# A minibinder against a death-on-curing family toxin

The starting design is a 72-residue minibinder that rests two helices and both terminal loops on a largely helical face of its target, a type II toxin-antitoxin system death-on-curing family toxin from Euryarchaeota. All structures and outcomes here are computed predictions, untested by experiment.

Target sequence: MSKKRITVDEIMEMHEEIIERYGGESGILNRGELEFIVDQVNYTRKSIFWKAAIILRGITCGHPFLDGNKRTALEAADTFLRIHGYRISANDREKIEFILDLAMHGKELDEIVEWLKKNTEKL

Starting design: MSGDISGSVEQAIELAEKYNMSENILEQLKILKEKGGEKLANKVAKLTIKEVRSRDDIPEEDKVKLLAANLR

Co-folded model of the target and the binder:
Amino acid sequence: MSKKRITVDEIMEMHEEIIERYGGESGILNRGELEFIVDQVNYTRKSIFWKAAIILRGITCGHPFLDGNKRTALEAADTFLRIHGYRISANDREKIEFILDLAMHGKELDEIVEWLKKNTEKL
Amino acid sequence: MSGDISGSVEQAIELAEKYNMSENILEQLKILKEKGGEKLANKVAKLTIKEVRSRDDIPEEDKVKLLAANLR
């Protein structure tokens, strides 16, 4: 069975829902950044954790959206993992602290992958 | 949608007062409410993370609300 790919349009839909639910200003600053992220995720031979890390770092630190980047990053990564039979298992505080720390200080991809491995469980 | 993580700057101010969090956090939250801005939100997040980690007297639900106020 072929694994489902994530698309730019799906991430943009998640962003729209996030802004609608939590507030903030809707809009995209750099669609090209989203396209790059999706291309890396869809066309590299890397683990699903590496791919989820690309989503997390790319959206959080690359700021493709005007607002809601942190929440969109978490939702997109979790959605990608769920498509592949996994979910982020960290509780809400752990997720928030991680994404805030990523946004403020950055992280190497390997560090994000290690966090995901410890904080992901099979569905 | 993965979980429902809610929290507003107004809620965070109320909780910071309720739990007598540091004066610096309360002052920065009030400025964040008036002026907004991602850079200020990130600064307040850094302070808030440090304090909630040290406070065993703050319930987990309220820690989440304090931190979520800075998700933008």
């Amino acid at each position: 069975m072929s694994k489902k790919r994530i698309t730019v349009d799906e991430i943009m839909e998640m962003h729209e829902e996030i802004i609608e639910r939590y507030g903030g200003e809707s809009g995209i600053l750099n669609r090209g950044e989203l396209e790059f992220i999706v291309d890396q995720v869809n066309y590299t031979r890397k683990s699903i954790f590496w791919k989820a890390a690309i989503i997390l770092r790319g959206i959080t630190c690359g700021h493709p959206f005007l607002d809601g980047n942190k929440r969109t990053a978490l939702e997109a990564a979790d959605t990608f993992l769920r498509i592949h039979g996994y979910r982020i298992s960290a509780n809400d505080r752990e997720k928030i602290e991680f994404i805030l720390d990523l946004a403020m200080h950055g992280k190497e991809l390997d560090e994000i992958v290690e966090w995901l491995k410890k904080n992901t469980e099979k569905l | 949608m993965s979980g429902d993580i809610s929290g507003s700057v107004e809620q965070a101010i109320e909780l910071a007062e309720k739990y007598n969090m540091s004066e610096n956090i309360l002052e920065q939250l009030k400025i964040l409410k008036e002026k907004g801005g991602e850079k200020l939100a990130n600064k307040v997040a850094k302070l808030t993370i440090k304090e909630v980690r040290s406070r065993d007297d703050i319930p987990e639900e309220d820690k989440v609300k304090l931190l979520a106020a800075n998700l933008r």

Binder helix 3 lays A45 and I49 against target L100, and N42 and K46 against target M104. On helix 4, binder L67 meets target R93, I96 and E97, while binder L71, just beyond, touches target K70, R71, I96 and L100. The N-terminal loop runs past target Y22, R71 and E75. Salt bridges join binder E38, R53, E60 and R72 to target K70, E97, R93 and D67, respectively. This design is the first baseline, and each mutant is built on the baseline of the moment.

1. Under M1F, predicted affinity for the target holds about steady. The terminal methionine lies against target I18 and E75, whereas phenylalanine keeps only E75. The ring brings no evident advantage here, and the baseline stays.

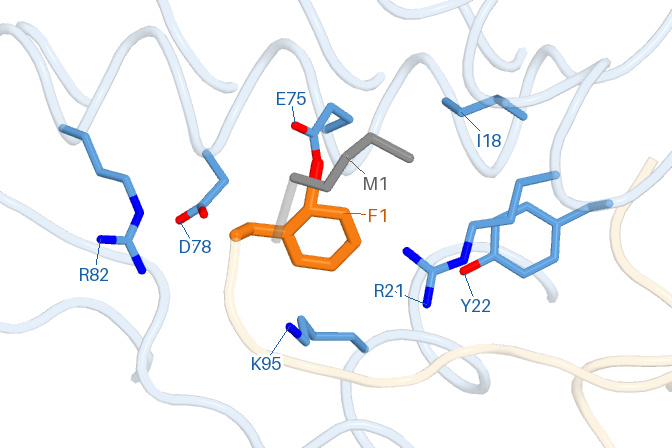
M1F near target I18 and E75, with the old side chain gray, the new one orange and target residues blue. The close-ups each come from a single predicted structure, whose polar contacts are dashed; the text counts only contacts that most of the models share.

2. The binder carrying I5L roughly matches the baseline in modelled binding. This loop residue keeps its backbone hydrogen bond to target R71 and its contact with I96, but leaves D92. Either aliphatic shape seems acceptable, and isoleucine remains.

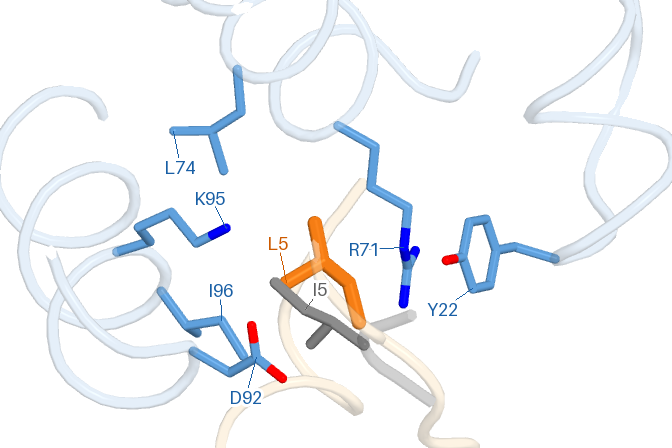
I5L among target R71, D92 and I96.

3. Given S6E, the binder is predicted to bind more readily. Both side chains only graze target Y22, but nearby binder G3 gains backbone hydrogen bonds to target R71 and E75, and binder S2 reaches target L74. The benefit may come indirectly, from a better-seated loop. S6E enters the baseline.

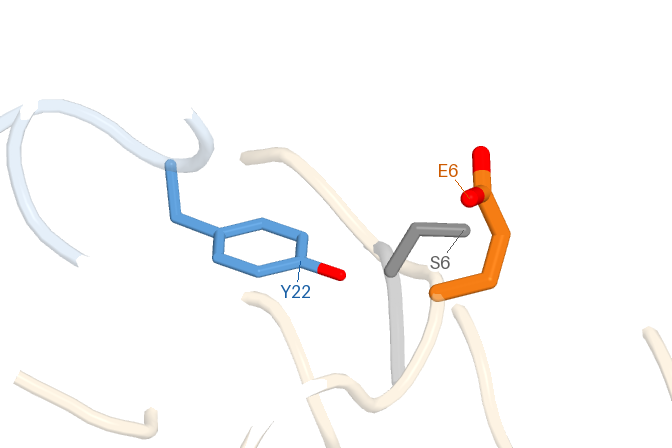
S6E beside target Y22.

4. Should N42D/K46E/A68S be adopted, the target is expected to be held more weakly. Binder position 42 loses its hydrogen bond to target K70 and most of its contact with M104, which binder E46 still touches. Binder position 68 loses its backbone hydrogen bond to target R71. These losses could explain the decline, though no single mutation can be blamed. The set is dropped.

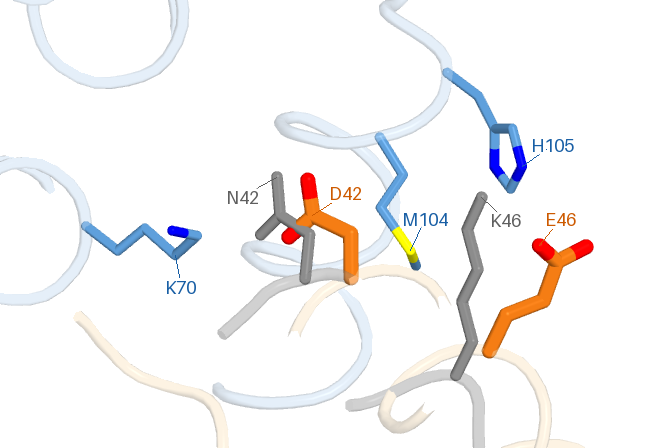
N42D and K46E near target K70, M104 and H105.

5. Next to the baseline, the M1F/K46E/N70L mutant is predicted to bind better. Binder F1 adds target D78 to its E75 contact, binder E46 stays on target M104, and binder position 70 still only skirts target K70 and L100. The contacts offer no clear cause, but K46E is evidently tolerable in this company. All three mutations are carried forward.

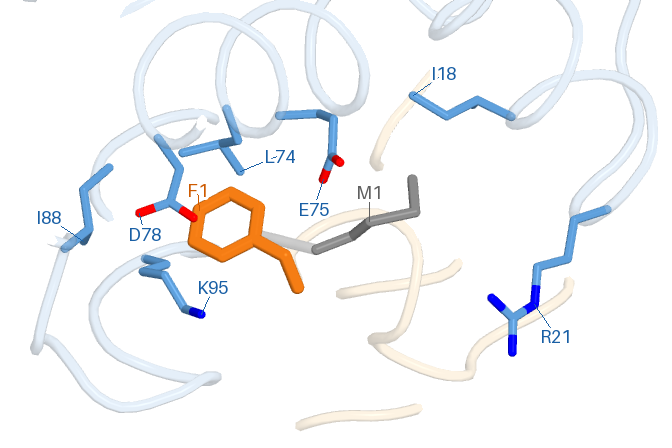
M1F near target L74, E75 and D78.

6. Under R72N, computed affinity hardly moves. The terminal arginine makes a salt bridge with target D67 and backbone hydrogen bonds with N69 and K70, while asparagine merely brushes that region. These polar links apparently add little net stability. The baseline keeps R72.

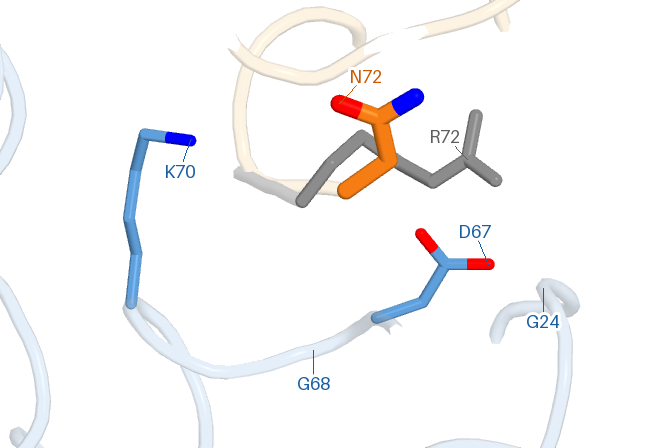
R72N beside target D67, G68 and K70.

7. The binder carrying K39E/V44T/T48M outperforms the baseline in predicted binding. None of these helix 3 positions has a persistent target contact before or after, so the contacts do not explain the gain. An effect on the binder's own packing or charge is possible. This mutant becomes the baseline.

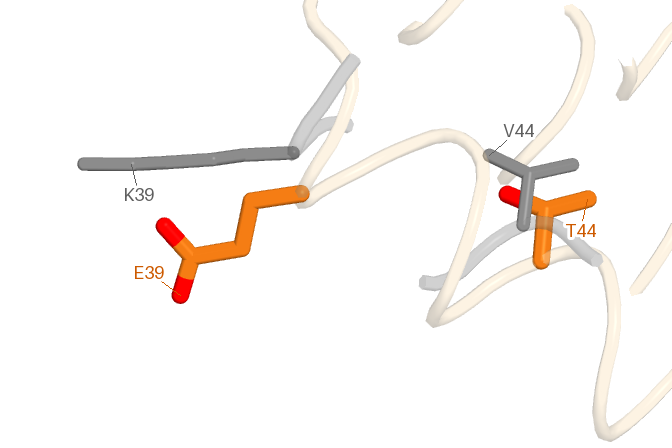
K39E and V44T, with no target residue near enough to draw.

8. With L71A, the modelled binder engages the target less readily. Leucine spans target K70, R71, I96 and L100; alanine retains the L100 contact and makes a backbone hydrogen bond to R71. That bond probably cannot repay the loss of buried nonpolar surface. L71 is retained.

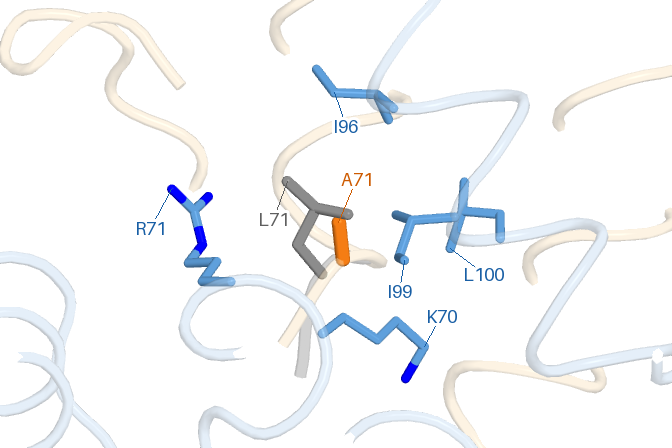
L71A among target K70, R71, I96 and L100.

9. Should S2P be adopted, the target is predicted to be held about as tightly. Serine's hydrogen bond to target E75 gives way to proline's contacts with L74, E75 and D78, and binder G3 gains a backbone hydrogen bond to target R71. The exchange appears even, and serine stays.

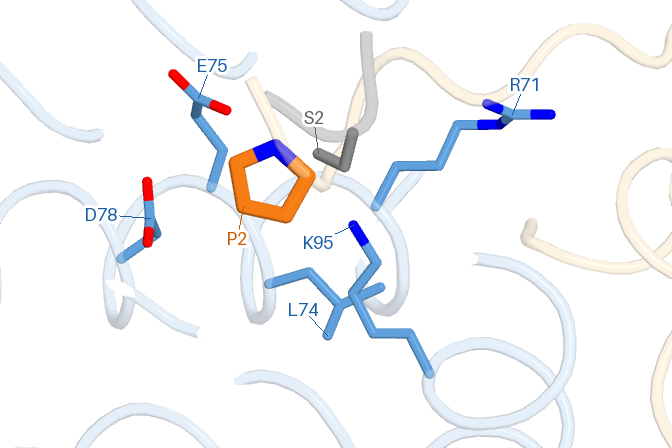
S2P near target L74, E75 and D78.

10. Next to the baseline, the D4K/E38L/R72E mutant is computed to bind about equally well. The mutations remove salt bridges to target R21, K70 and D67, respectively, and leave binder E72 near the like charge of target D67. Binder L38 still touches target H63, without glutamate's hydrogen bond. These ion pairs may be worth little, as is common where water competes for them. The baseline is unchanged.

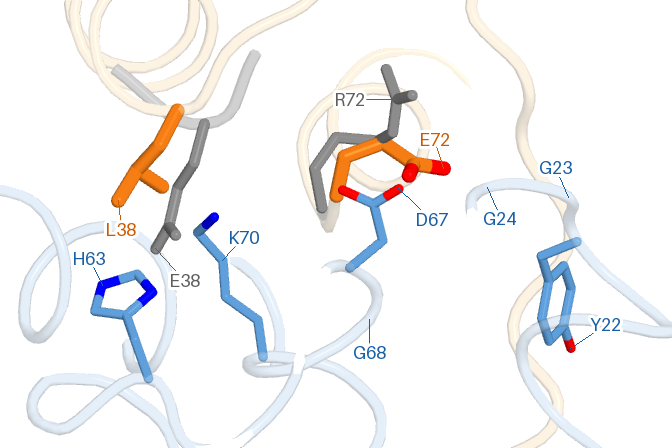
R72E and E38L near target H63, D67 and K70.

11. Under I5L/N24E/N42L, predicted affinity goes up. Binder L42 trades a hydrogen bond to target K70 for contact with A103 and M104, a nonpolar patch suited to leucine. Binder L5 adds packing against target Y22 and R71 and a backbone hydrogen bond to Y22, while binder E24, on helix 2, makes no lasting contact. I5L alone is neutral on an earlier baseline, which hints at a role for L42 without isolating it. All three are kept.

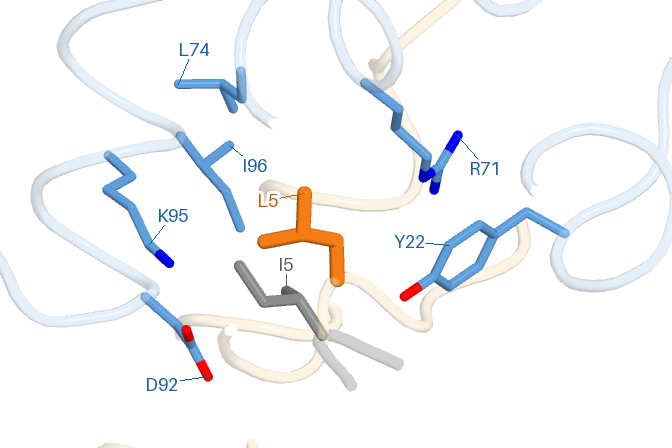
I5L among target Y22, R71, D92 and I96.

12. The binder carrying L67R falls far short of the baseline in predicted binding. Leucine nestles among target R93, I96, E97 and L100; with arginine, the binder cannot be placed reliably, so its contacts are unknown. A long, charged side chain probably suits this largely hydrocarbon seat poorly. L67 stays.

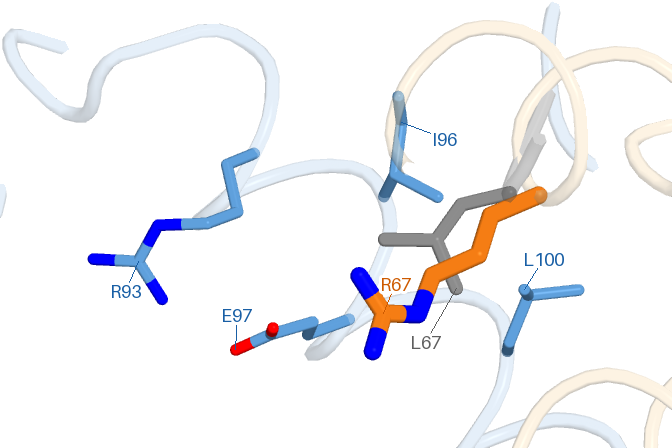
L67R with target R93, I96, E97 and L100.

13. Given L42I/A68M/L70M, the binder is expected to bind far less readily. Binder I42 keeps target M104 but loses A103, while binder M68 and M70 gain contacts with target I96 and L100, respectively. The N-terminal loop also changes partners. Added bulk on helix 4 or altered branching at 42 may disturb the fit, but the effects cannot be separated. The set is dropped.

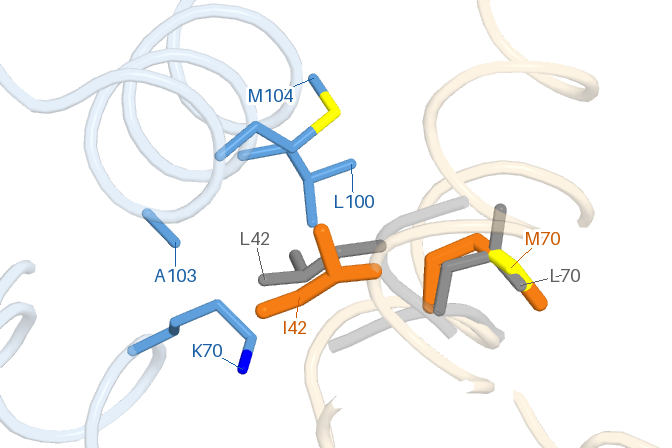
L42I and L70M near target L100, A103 and M104.

14. Should I49Y be adopted, the predicted hold on the target becomes far weaker. Both residues touch target E97, so the local contact explains little. Elsewhere, binder L67 loses target I96, suggesting that the larger ring unsettles the neighboring helix. I49 is retained.

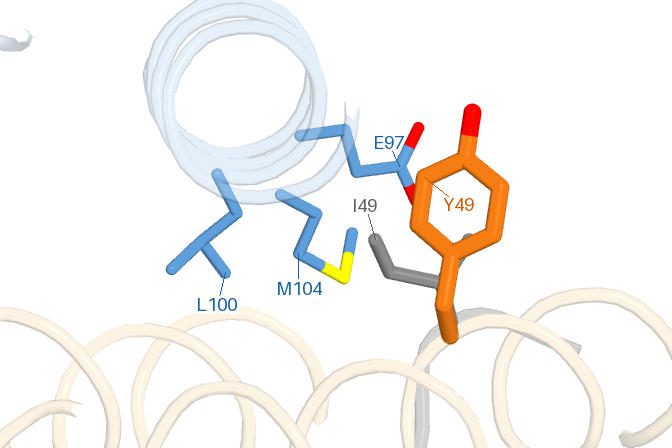
I49Y beside target E97, L100 and M104.

15. Next to the baseline, the A45V mutant is predicted to bind far worse. Alanine rests on target L100, and valine touches both L100 and M104. Despite the added contact, a branched side chain probably crowds a place where the two helices approach closely. A45 stays.

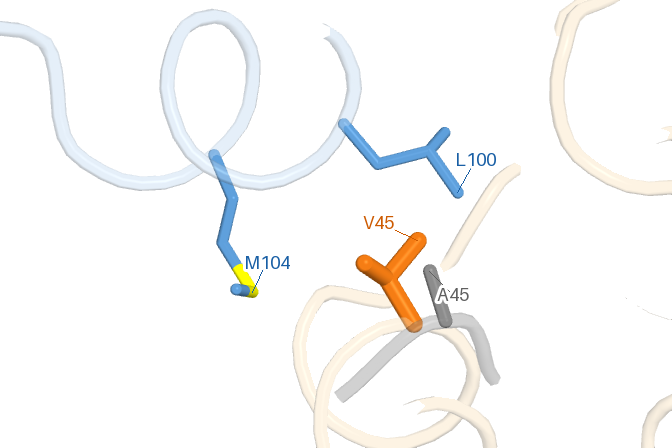
A45V against target L100 and M104.

16. Under E38D/E60Q/L67N, computed affinity drops steeply. In the baseline, binder E38 engages target H63 and K70, binder E60 pairs with target R93, and binder L67 sits by target I96 and L100. The mutant yields no dependable bound arrangement. Loss of the leucine is a plausible cause, given L67R, although the other mutations may contribute. The baseline stands.

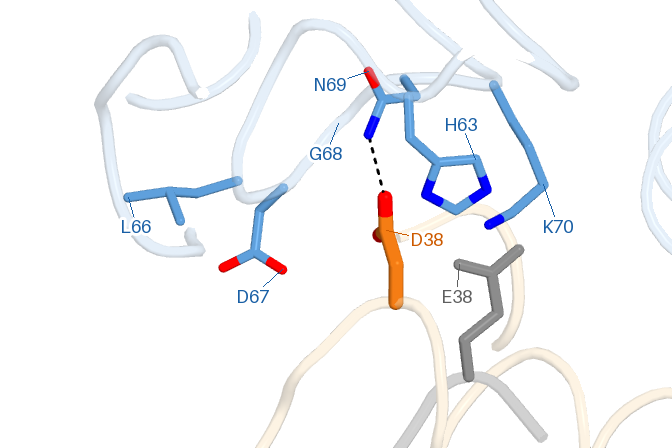
E38D with target H63, D67 and K70.

The best design overall is mutant 11, which carries M1F/I5L/S6E/N24E/K39E/N42L/V44T/K46E/T48M/N70L. It is predicted to bind far better than the starting design, with a confidently modelled interface.

Final design: FSGDLEGSVEQAIELAEKYNMSEEILEQLKILKEKGGEELALKTAELMIKEVRSRDDIPEEDKVKLLAALLR

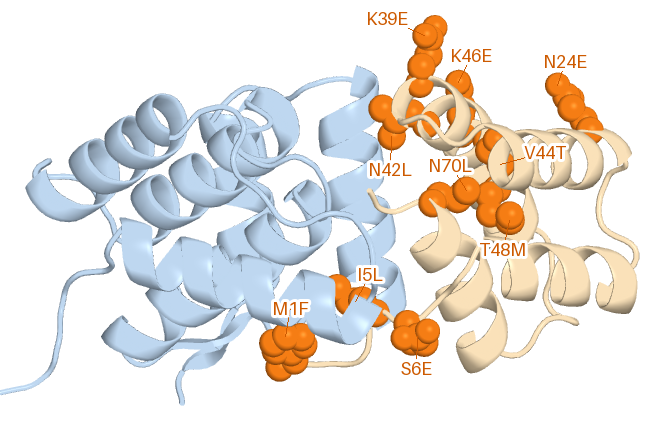
The final complex, with the target pale blue, the binder pale orange and side chains that differ from the start as orange spheres.

The predictions favor a close nonpolar fit along the target helix bearing I96, L100, A103 and M104. On the binder, that means leucine at 67 and 71, a small alanine at 45, and isoleucine rather than tyrosine at 49. Leucine at 42 suits the same surface, though its support comes only from a combined mutant. In the binder's N-terminal loop, they favor glutamate at 6 and accept methionine or phenylalanine at 1 and either isoleucine or leucine at 5, whose backbone bonds to target R71. The salt bridges from binder positions 4, 38 and 72 appear replaceable. The changes to avoid are a charged or probably any polar residue at 67, truncation at 71, and added bulk at 45 or 49.